# Nanobody variants against an Escherichia coli PapB/FocB family regulator

Target, the PapB/FocB family fimbrial expression transcriptional regulator from Escherichia coli: MCKDDTKCCPKINSNELYPGGVDEKHFLLLVSIAPIYSVNVYKSLRAYFVEGRSRRYICDNYKINNGYLTVSINKINNLHRSLIRILRYYV

Starting nanobody, numbered sequentially along its chain: QVQLVESGGGLVQAGGSLRLSCAASGIQFSDVSGAWYRQDPGKQRALVARIALIGHAMYDDSVKGRFTISRDNAKNTVHLQMNSLKPEDTAVYYCNALELDSLSEYWGQGTQVTVSS

The predicted pose of the binder on its target:
Amino acid sequence: MCKDDTKCCPKINSNELYPGGVDEKHFLLLVSIAPIYSVNVYKSLRAYFVEGRSRRYICDNYKINNGYLTVSINKINNLHRSLIRILRYYV
Amino acid sequence: QVQLVESGGGLVQAGGSLRLSCAASGIQFSDVSGAWYRQDPGKQRALVARIALIGHAMYDDSVKGRFTISRDNAKNTVHLQMNSLKPEDTAVYYCNALELDSLSEYWGQGTQVTVSS
């Protein structure tokens, strides 16, 4: 029961997706339209957004450097921000 | 009922090409994410390539520039064009469809690809 929109759903409307704050279905929908071209990048982003793994863990376990991980995370957050801006025209 | 039927596997010399095809019934590839996985003996299936709903593709690093996944919505098929084949590409290849709303996965029977040196 959600009686305060900002407390129940504030992260859906925020400008940034938090690590571990994206459920599996939400993540899969984002990457269905985001231009992710590498399976390794996909797995890294899932570890970050869905599993809430640290950037260090991801860099150590997925052989991705921190700069490229940052670019990839920003790609997803840029998509998220664009969707928030468009949403009013579809609801 | 959902059915995925793979074809196009076989034996080929290193450096050669194969084209895998996956025909679907009971779902539309225009509505789901299509993919190809490989399985080596004793290992879990590994994602080789996936095509997103809007048409862009992701690849495992070992196949980038050699393999191309594509989708033909009119024929309800997904393909994997495999060029410059290497012996390490030898595996059973599986077609996969992922329905994003339910997270349901559907699998084909698998097709053997064997690359001889």

All structures and effects on binding were computed, not measured.

## 1. Ile54→Val, His56→Phe, Leu103→Phe

In the binder's CDR2, Ile54 lay against target Ile33, while His56 contacted target Ile33 and Pro35 and hydrogen-bonded to the Ala34 backbone. Leu103, in CDR3, touched target Glu24 and Lys25. For this variant, predicted binding was much higher, and it became the baseline.

Phe56 covered target Ile33, Ala34, Pro35 and Tyr37, and Phe103 reached Lys25, Leu28 and Leu29. Binder Leu53 and Val54 gained backbone hydrogen bonds to target Ser32, although binder Asp101 lost its bond to Lys25. Broader coverage of nonpolar surface probably helped.

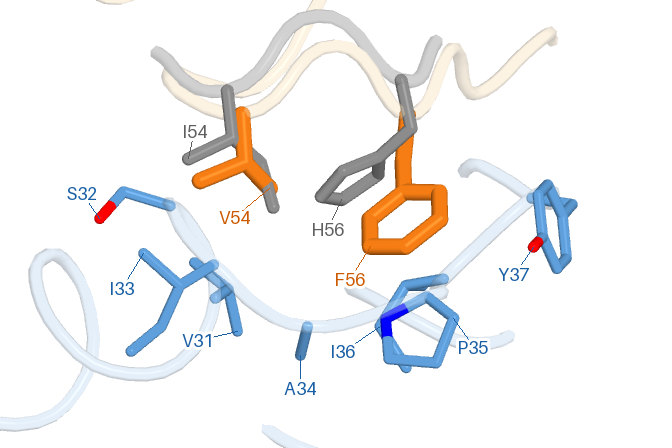
His56→Phe and Ile54→Val near target Val31 to Tyr37, with old side chains in gray, new ones in orange and target residues in blue. Only one of the repeated predictions is pictured each time, with dashes for its possible hydrogen bonds; the discussion ignores those that don't recur across predictions.

## 2. Val54→Ser, Phe56→Ser, Leu100→Thr

Val54 and Phe56 covered the target from Ser32 to Tyr37, and CDR3 Leu100 rested on target Leu29 and Ser32. The predicted direction of binding was sharply downward. No reliable pose emerged, plausibly because small polar side chains could not replace the hydrophobic packing.

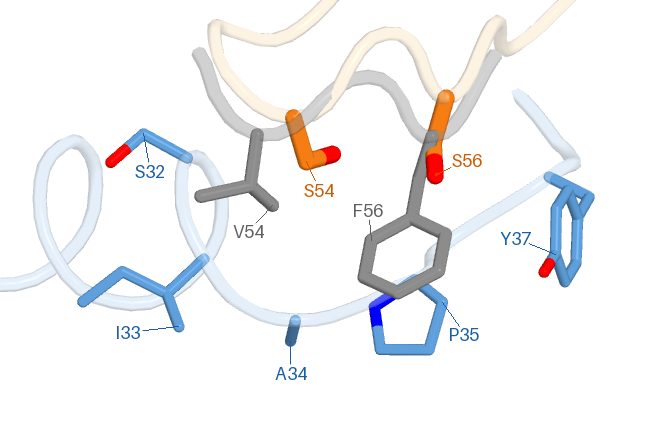
Phe56→Ser and Val54→Ser with target Ser32, Ile33, Pro35 and Tyr37.

## 3. Ser33→Met, Ala57→Leu, Phe103→Ile

The binder's Ser33, in CDR1, had no stable contact, Ala57 grazed target Ile36 and Tyr37, and Phe103 met target Lys25, Leu28 and Leu29. The variant improved predicted binding and became the baseline.

Met33 reached target Ser32, Leu57 stayed peripheral, and Ile103 kept Lys25 and Leu28. The added reach of methionine may have contributed, though it was not tested alone.

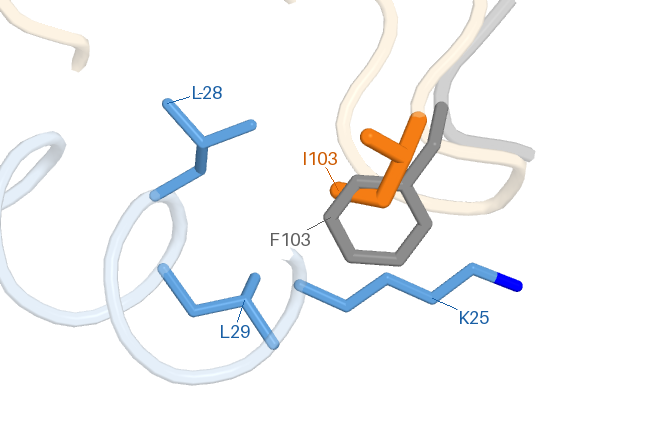
Phe103→Ile with target Lys25, Leu28 and Leu29.

## 4. Val54→Glu, Phe56→His, Leu100→Ile

Val54 contacted target Ser32 and Ile33, Phe56 spanned Ile33 to Tyr37, and Leu100 touched Leu29 and Ser32. In this variant, the modelled interaction was greatly weakened.

Glu54 only brushed the target, His56 retained just Pro35, and Ile100 just Leu29. Binder Leu53 also let go of target Ser32. A charge beside hydrophobic Ile33 was probably unfavorable.

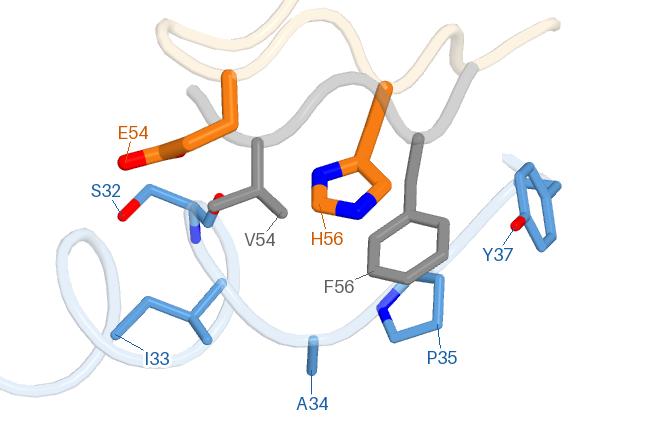
Phe56→His and Val54→Glu with target Ser32, Ile33, Pro35 and Tyr37.

## 5. Phe56→Leu, Leu98→Arg, Leu100→Tyr

Phe56 lay along target Ile33 to Tyr37, while Leu98 met target Leu28 and Leu100 met Leu29 and Ser32. The complex was predicted to bind far less tightly than the baseline. Its pose was uncertain, but losing the ring at 56 and placing a charge against Leu28 were both plausible causes.

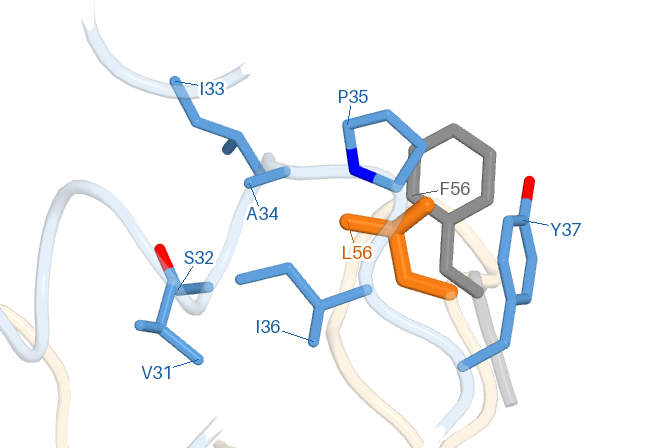
Phe56→Leu laid onto the earlier design's pose, beside target Val31 to Tyr37.

## 6. Met33→Tyr, Ala52→Val, Leu98→Ile

Met33 and Ala52 both touched target Ser32, and Leu98 contacted target Leu28. The model estimated that these mutations greatly diminished binding.

Tyr33 hydrogen-bonded to the backbone of target Leu28 and Ser32, and Val52 still touched Ser32. However, Ile98 hardly reached Leu28, binder Leu53 lost its backbone bond, and Leu100 left Ser32. Extra bulk around Ser32 may have displaced these neighbors.

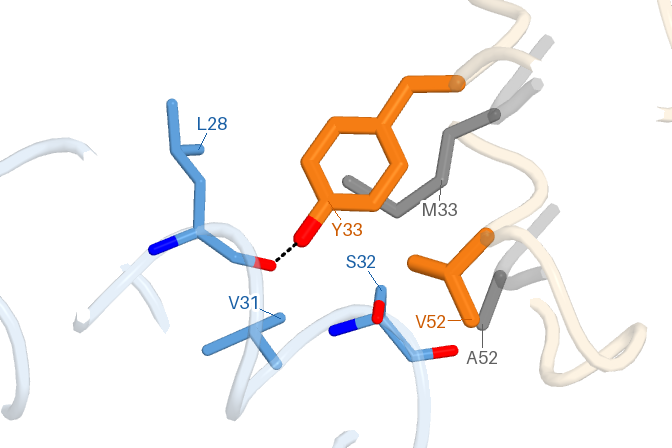
Met33→Tyr and Ala52→Val with target Leu28, Val31 and Ser32.

## 7. Met33→Ala, Val54→Leu, Phe56→Ile

Met33 touched target Ser32, Val54 bonded to its backbone and met Ile33, and Phe56 covered the adjoining loop. For this variant, predicted binding was much lower.

Ala33 had no lasting contact, Leu54 kept only target Ile33, and Ile56 only Tyr37. Binder Leu53 and Leu100 both lost target Ser32. Hydrophobicity alone was apparently insufficient, and side-chain shape seemed to matter too.

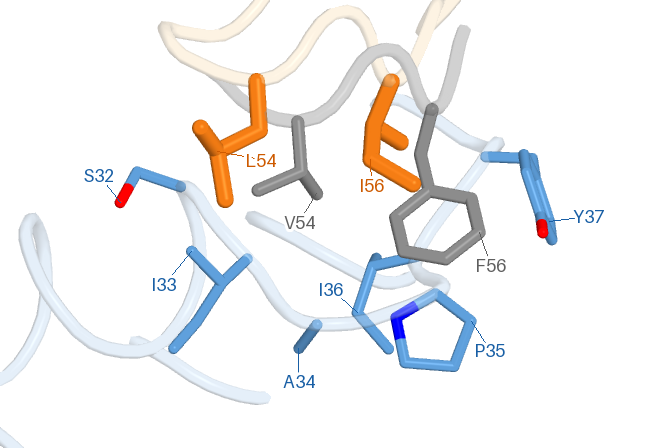
Phe56→Ile and Val54→Leu with target Ser32 to Tyr37.

## 8. Arg50→Ser, Leu53→Arg, Leu57→Phe

Arg50 grazed target Tyr42 and Leu57 grazed Ile36 and Tyr37, whereas Leu53 packed against Ser32 and bonded to its backbone. Predicted binding moved steeply downward, and the variant could not be placed reliably. Of the mutated residues, Leu53 had been the most engaged, making a long, charged arginine there a reasonable suspect.

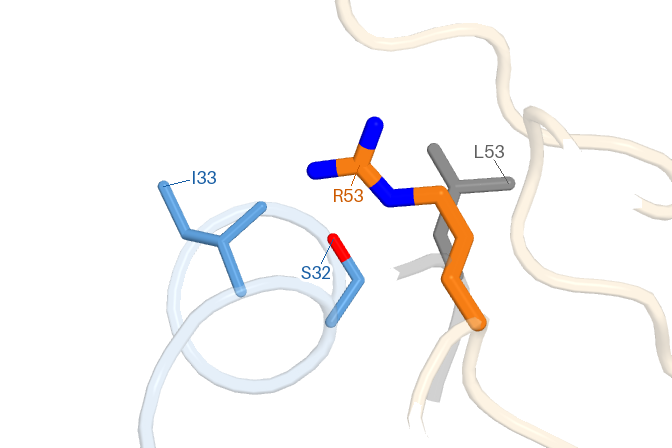
Leu53→Arg with target Ser32 and Ile33.

## 9. Ala52→Asn, Leu57→Lys, Tyr59→Phe

Ala52 rested on target Ser32, Leu57 skimmed Ile36 and Tyr37, and Tyr59 formed backbone hydrogen bonds with Tyr37 and Val39. The variant improved predicted binding and was carried forward as the baseline.

Asn52 hydrogen-bonded to the backbone of target Val31, Ser32 and Ala34, where a helix gives way to a loop. Helix ends often expose carbonyls, which the amide probably satisfied. Lys57 remained peripheral, Phe59 kept the backbone pairing, and binder Met33 gained target Val31. These gains apparently outweighed the loss of the Val54 backbone bond and of the Phe56 contact with target Ile33.

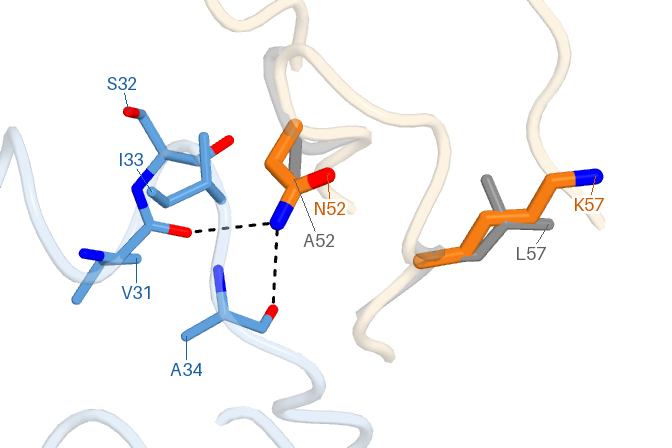
Ala52→Asn and Leu57→Lys with target Val31 to Ala34.

## 10. Phe56→His, Leu100→Gly, Ile103→Arg

Phe56 contacted target Ala34, Pro35 and Tyr37, Leu100 now met Leu28 and Ser32, and Ile103 met Lys25 and Leu28. In this variant, the predicted interaction was weakened.

His56 kept the loop contacts and added a hydrogen bond to target Tyr37. Gly100 scarcely touched the helix, and Arg103 kept only the like-charged Lys25. Uncovering target Leu28 was a likely cost.

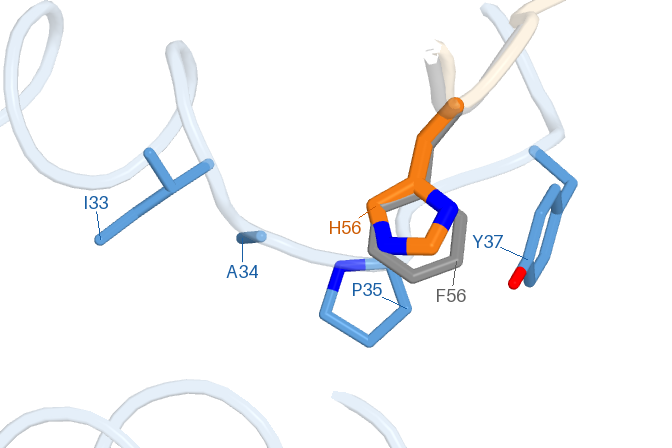
Phe56→His with target Ile33, Ala34, Pro35 and Tyr37.

## 11. Met33→Asn, Leu53→His, Lys57→Trp

Met33 lay on target Val31 and Ser32, Leu53 packed and bonded at Ser32, and Lys57 brushed Ile36 and Tyr37. The complex was expected to bind much less tightly than the baseline.

Asn33 hydrogen-bonded to target Ser32 but gave up Val31. His53 lost the backbone bond, binder Asn52 lost its bond to target Val31, and even Trp57 remained marginal. The new polar contact apparently did not compensate for the disturbed backbone network.

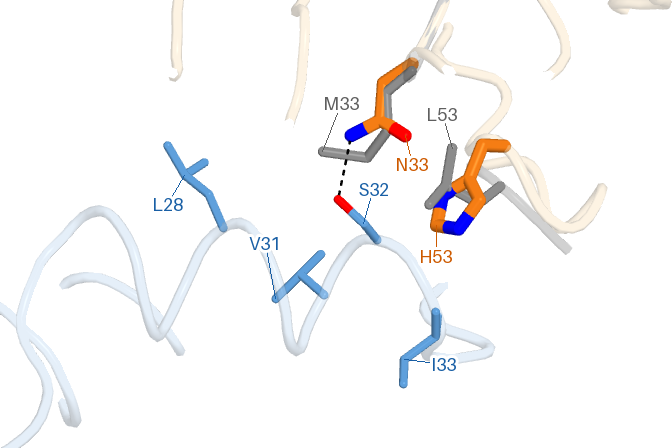
Met33→Asn and Leu53→His with target Leu28, Val31, Ser32 and Ile33.

## 12. Lys57→Thr, Met58→Asp, Phe59→Tyr

Lys57 sat at the edge of the interface, Met58 contacted target Ile36, Tyr37, Ser38, Val39 and Tyr42, and Phe59 paired with the backbone of Tyr37 and Val39. The model estimated that binding was strongly diminished.

Thr57 stayed marginal and Tyr59 preserved the pairing. Asp58 retained only target Tyr37, hydrogen-bonding to its backbone. Since tyrosine at 59 had served in earlier baselines, the short, charged aspartate in a largely nonpolar site was the likeliest cause.

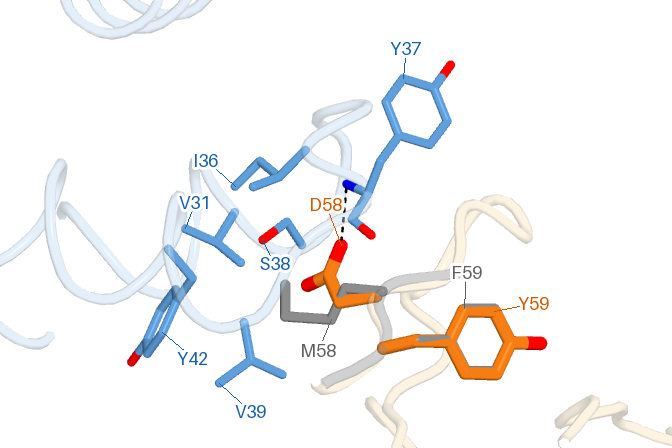
Met58→Asp and Phe59→Tyr with target Ile36 to Val39 and Tyr42.

## 13. Leu53→Phe, Phe56→Tyr, Leu100→Phe

Leu53 engaged target Ser32, Phe56 covered Ala34, Pro35 and Tyr37, and Leu100 touched Leu28 and Ser32. For this variant, computed binding was far lower.

Phe53 and Tyr56 reproduced the earlier contacts, Phe100 shifted from target Leu28 to Leu29, and binder Lys64 gained target Ser38. These small differences did not explain so large a drop.

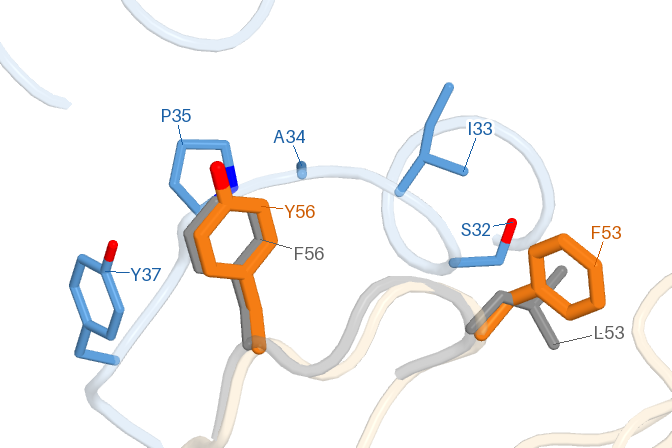
Phe56→Tyr and Leu53→Phe with target Ser32, Ile33, Pro35 and Tyr37.

## 14. Asn52→Gln, Val54→Leu, Phe56→Gln

Asn52 bonded to the backbone of target Val31, Ser32 and Ala34, Val54 touched Ile33, and Phe56 lay on the loop. The predicted trend in binding was strongly downward.

Gln52 kept only the hydrogen bond to target Val31, Leu54 still met Ile33, and Gln56 made only glancing contact. Binder Leu53 also lost target Ser32. The longer amide at 52 probably fitted the helix end poorly, compounding the loss of the ring.

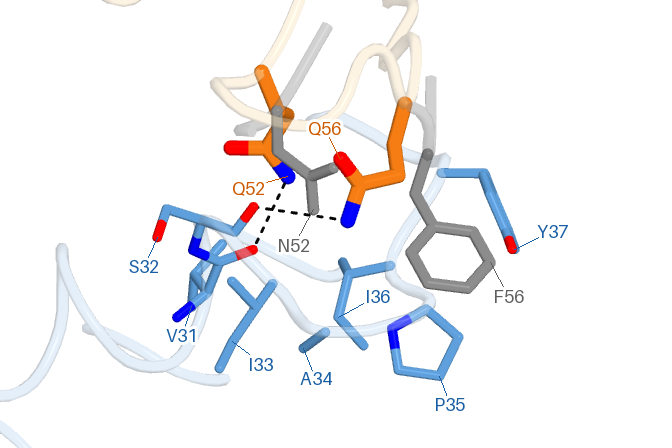
Asn52→Gln and Phe56→Gln with target Val31 to Tyr37.

## 15. Phe56→Tyr, Leu98→Asp, Ile103→Met

Phe56 rested on target Ala34, Pro35 and Tyr37, Leu98 on Leu28, and Ile103 on Lys25 and Leu28. The variant greatly reduced predicted binding and yielded no dependable pose. As with arginine in variant 5, a charge facing target Leu28 may have been costly, although Tyr56 had also appeared in the much weaker prediction for variant 13.

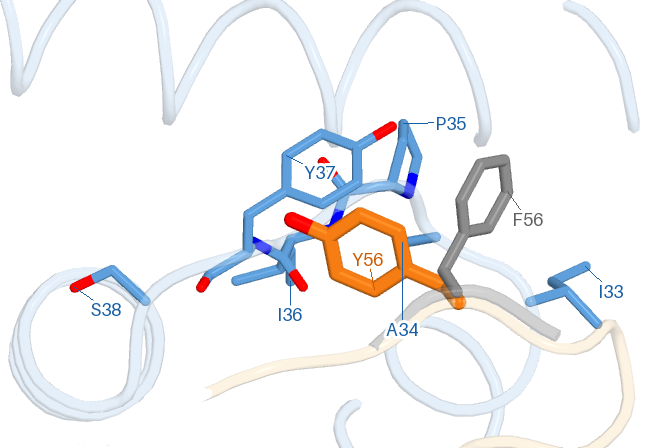
Phe56→Tyr laid onto the earlier design's pose, beside target Ile33 to Ser38.

## 16. Arg50→Lys, Val54→Ala, Ile103→Ala

Arg50 skimmed target Tyr42, Val54 contacted Ile33, and Ile103 met Lys25 and Leu28. In this variant, the modelled interaction was weakened.

Lys50 packed against target Tyr42, and Ala54 kept Ile33 while restoring a backbone bond to Ser32. Ala103 hardly reached the helix, however, and binder Met33 and Met58 lost target Val31 and Val39, respectively. Reduced hydrophobic packing probably outweighed the gains.

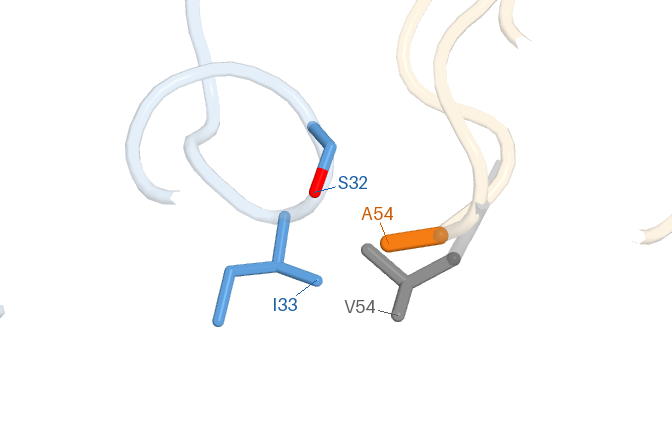
Val54→Ala with target Ser32 and Ile33.

## 17. Met33→Leu, Val54→Tyr, Phe56→Leu

Met33 touched target Val31 and Ser32, Val54 touched Ile33, and Phe56 covered Ala34, Pro35 and Tyr37. The complex was predicted to bind far less tightly than the baseline.

Leu33 kept only target Ser32, Tyr54 stayed on Ile33, and Leu56 kept only Tyr37. Binder Asn52 lost its bonds to target Val31 and Ala34, and Leu53 its bond to Ser32. Added bulk at 54 and the missing ring at 56 may have unseated CDR2.

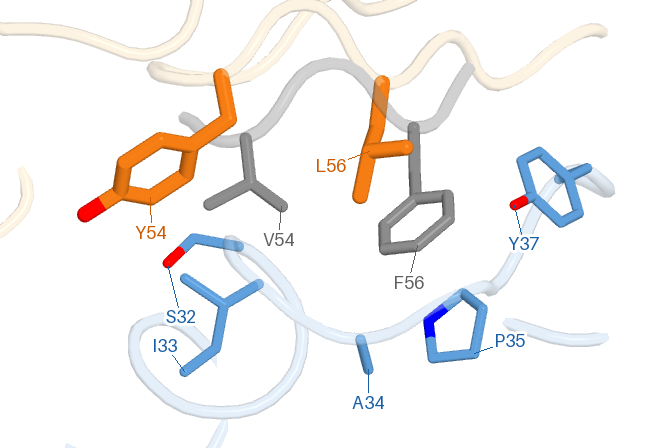
Phe56→Leu and Val54→Tyr with target Ser32, Ile33, Pro35 and Tyr37.

## Final design and target preferences

Variant 9 was the best overall, with a confidently modelled interface and far stronger predicted binding than the starting nanobody. It carried Ser33→Met, Ala52→Asn, Ile54→Val, His56→Phe, Ala57→Lys, Tyr59→Phe and Leu103→Ile.

Final sequence: QVQLVESGGGLVQAGGSLRLSCAASGIQFSDVMGAWYRQDPGKQRALVARINLVGFKMFDDSVKGRFTISRDNAKNTVHLQMNSLKPEDTAVYYCNALELDSISEYWGQGTQVTVSS

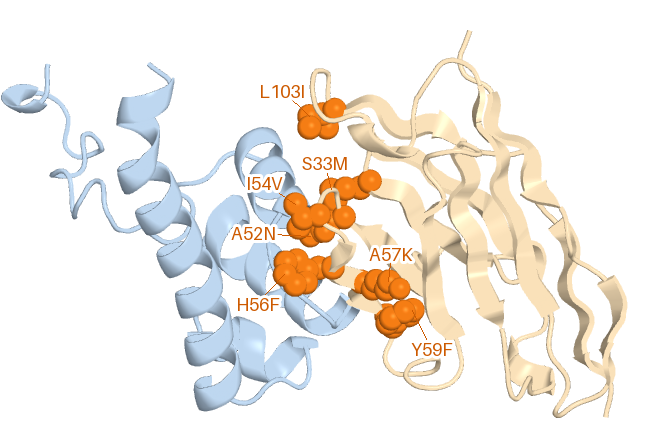
The final complex, with the target in pale blue, the binder in pale orange and side chains that differ from the start as orange spheres.

Because mutations were always combined, preferences at single positions remained inferences. The predictions favored a CDR2 that combined backbone hydrogen bonds with well-fitted nonpolar packing. At the target's helix end, this meant the short amide of binder Asn52, Leu53 bonded to target Ser32, and a compact Val54 against target Ile33, supported by Met33 from CDR1. Along the target loop, it meant Phe56 over Ala34, Pro35 and Tyr37, and the long, nonpolar Met58 reaching Ile36, Val39 and Tyr42, with framework Leu47 also on Val39. Binder position 59 paired through its backbone with either phenylalanine or tyrosine, and position 57 stayed peripheral. In CDR3, the predictions favored Leu98, Leu100 and Ile103 around target Leu28.

They disfavored variants that replaced Phe56, put charges at binder positions 53, 54, 58 or 98, enlarged Val54, or trimmed the CDR3 side chains to glycine or alanine. New hydrogen bonds did not rescue predicted binding in variants that gave up nonpolar packing or the backbone bond between binder Leu53 and target Ser32.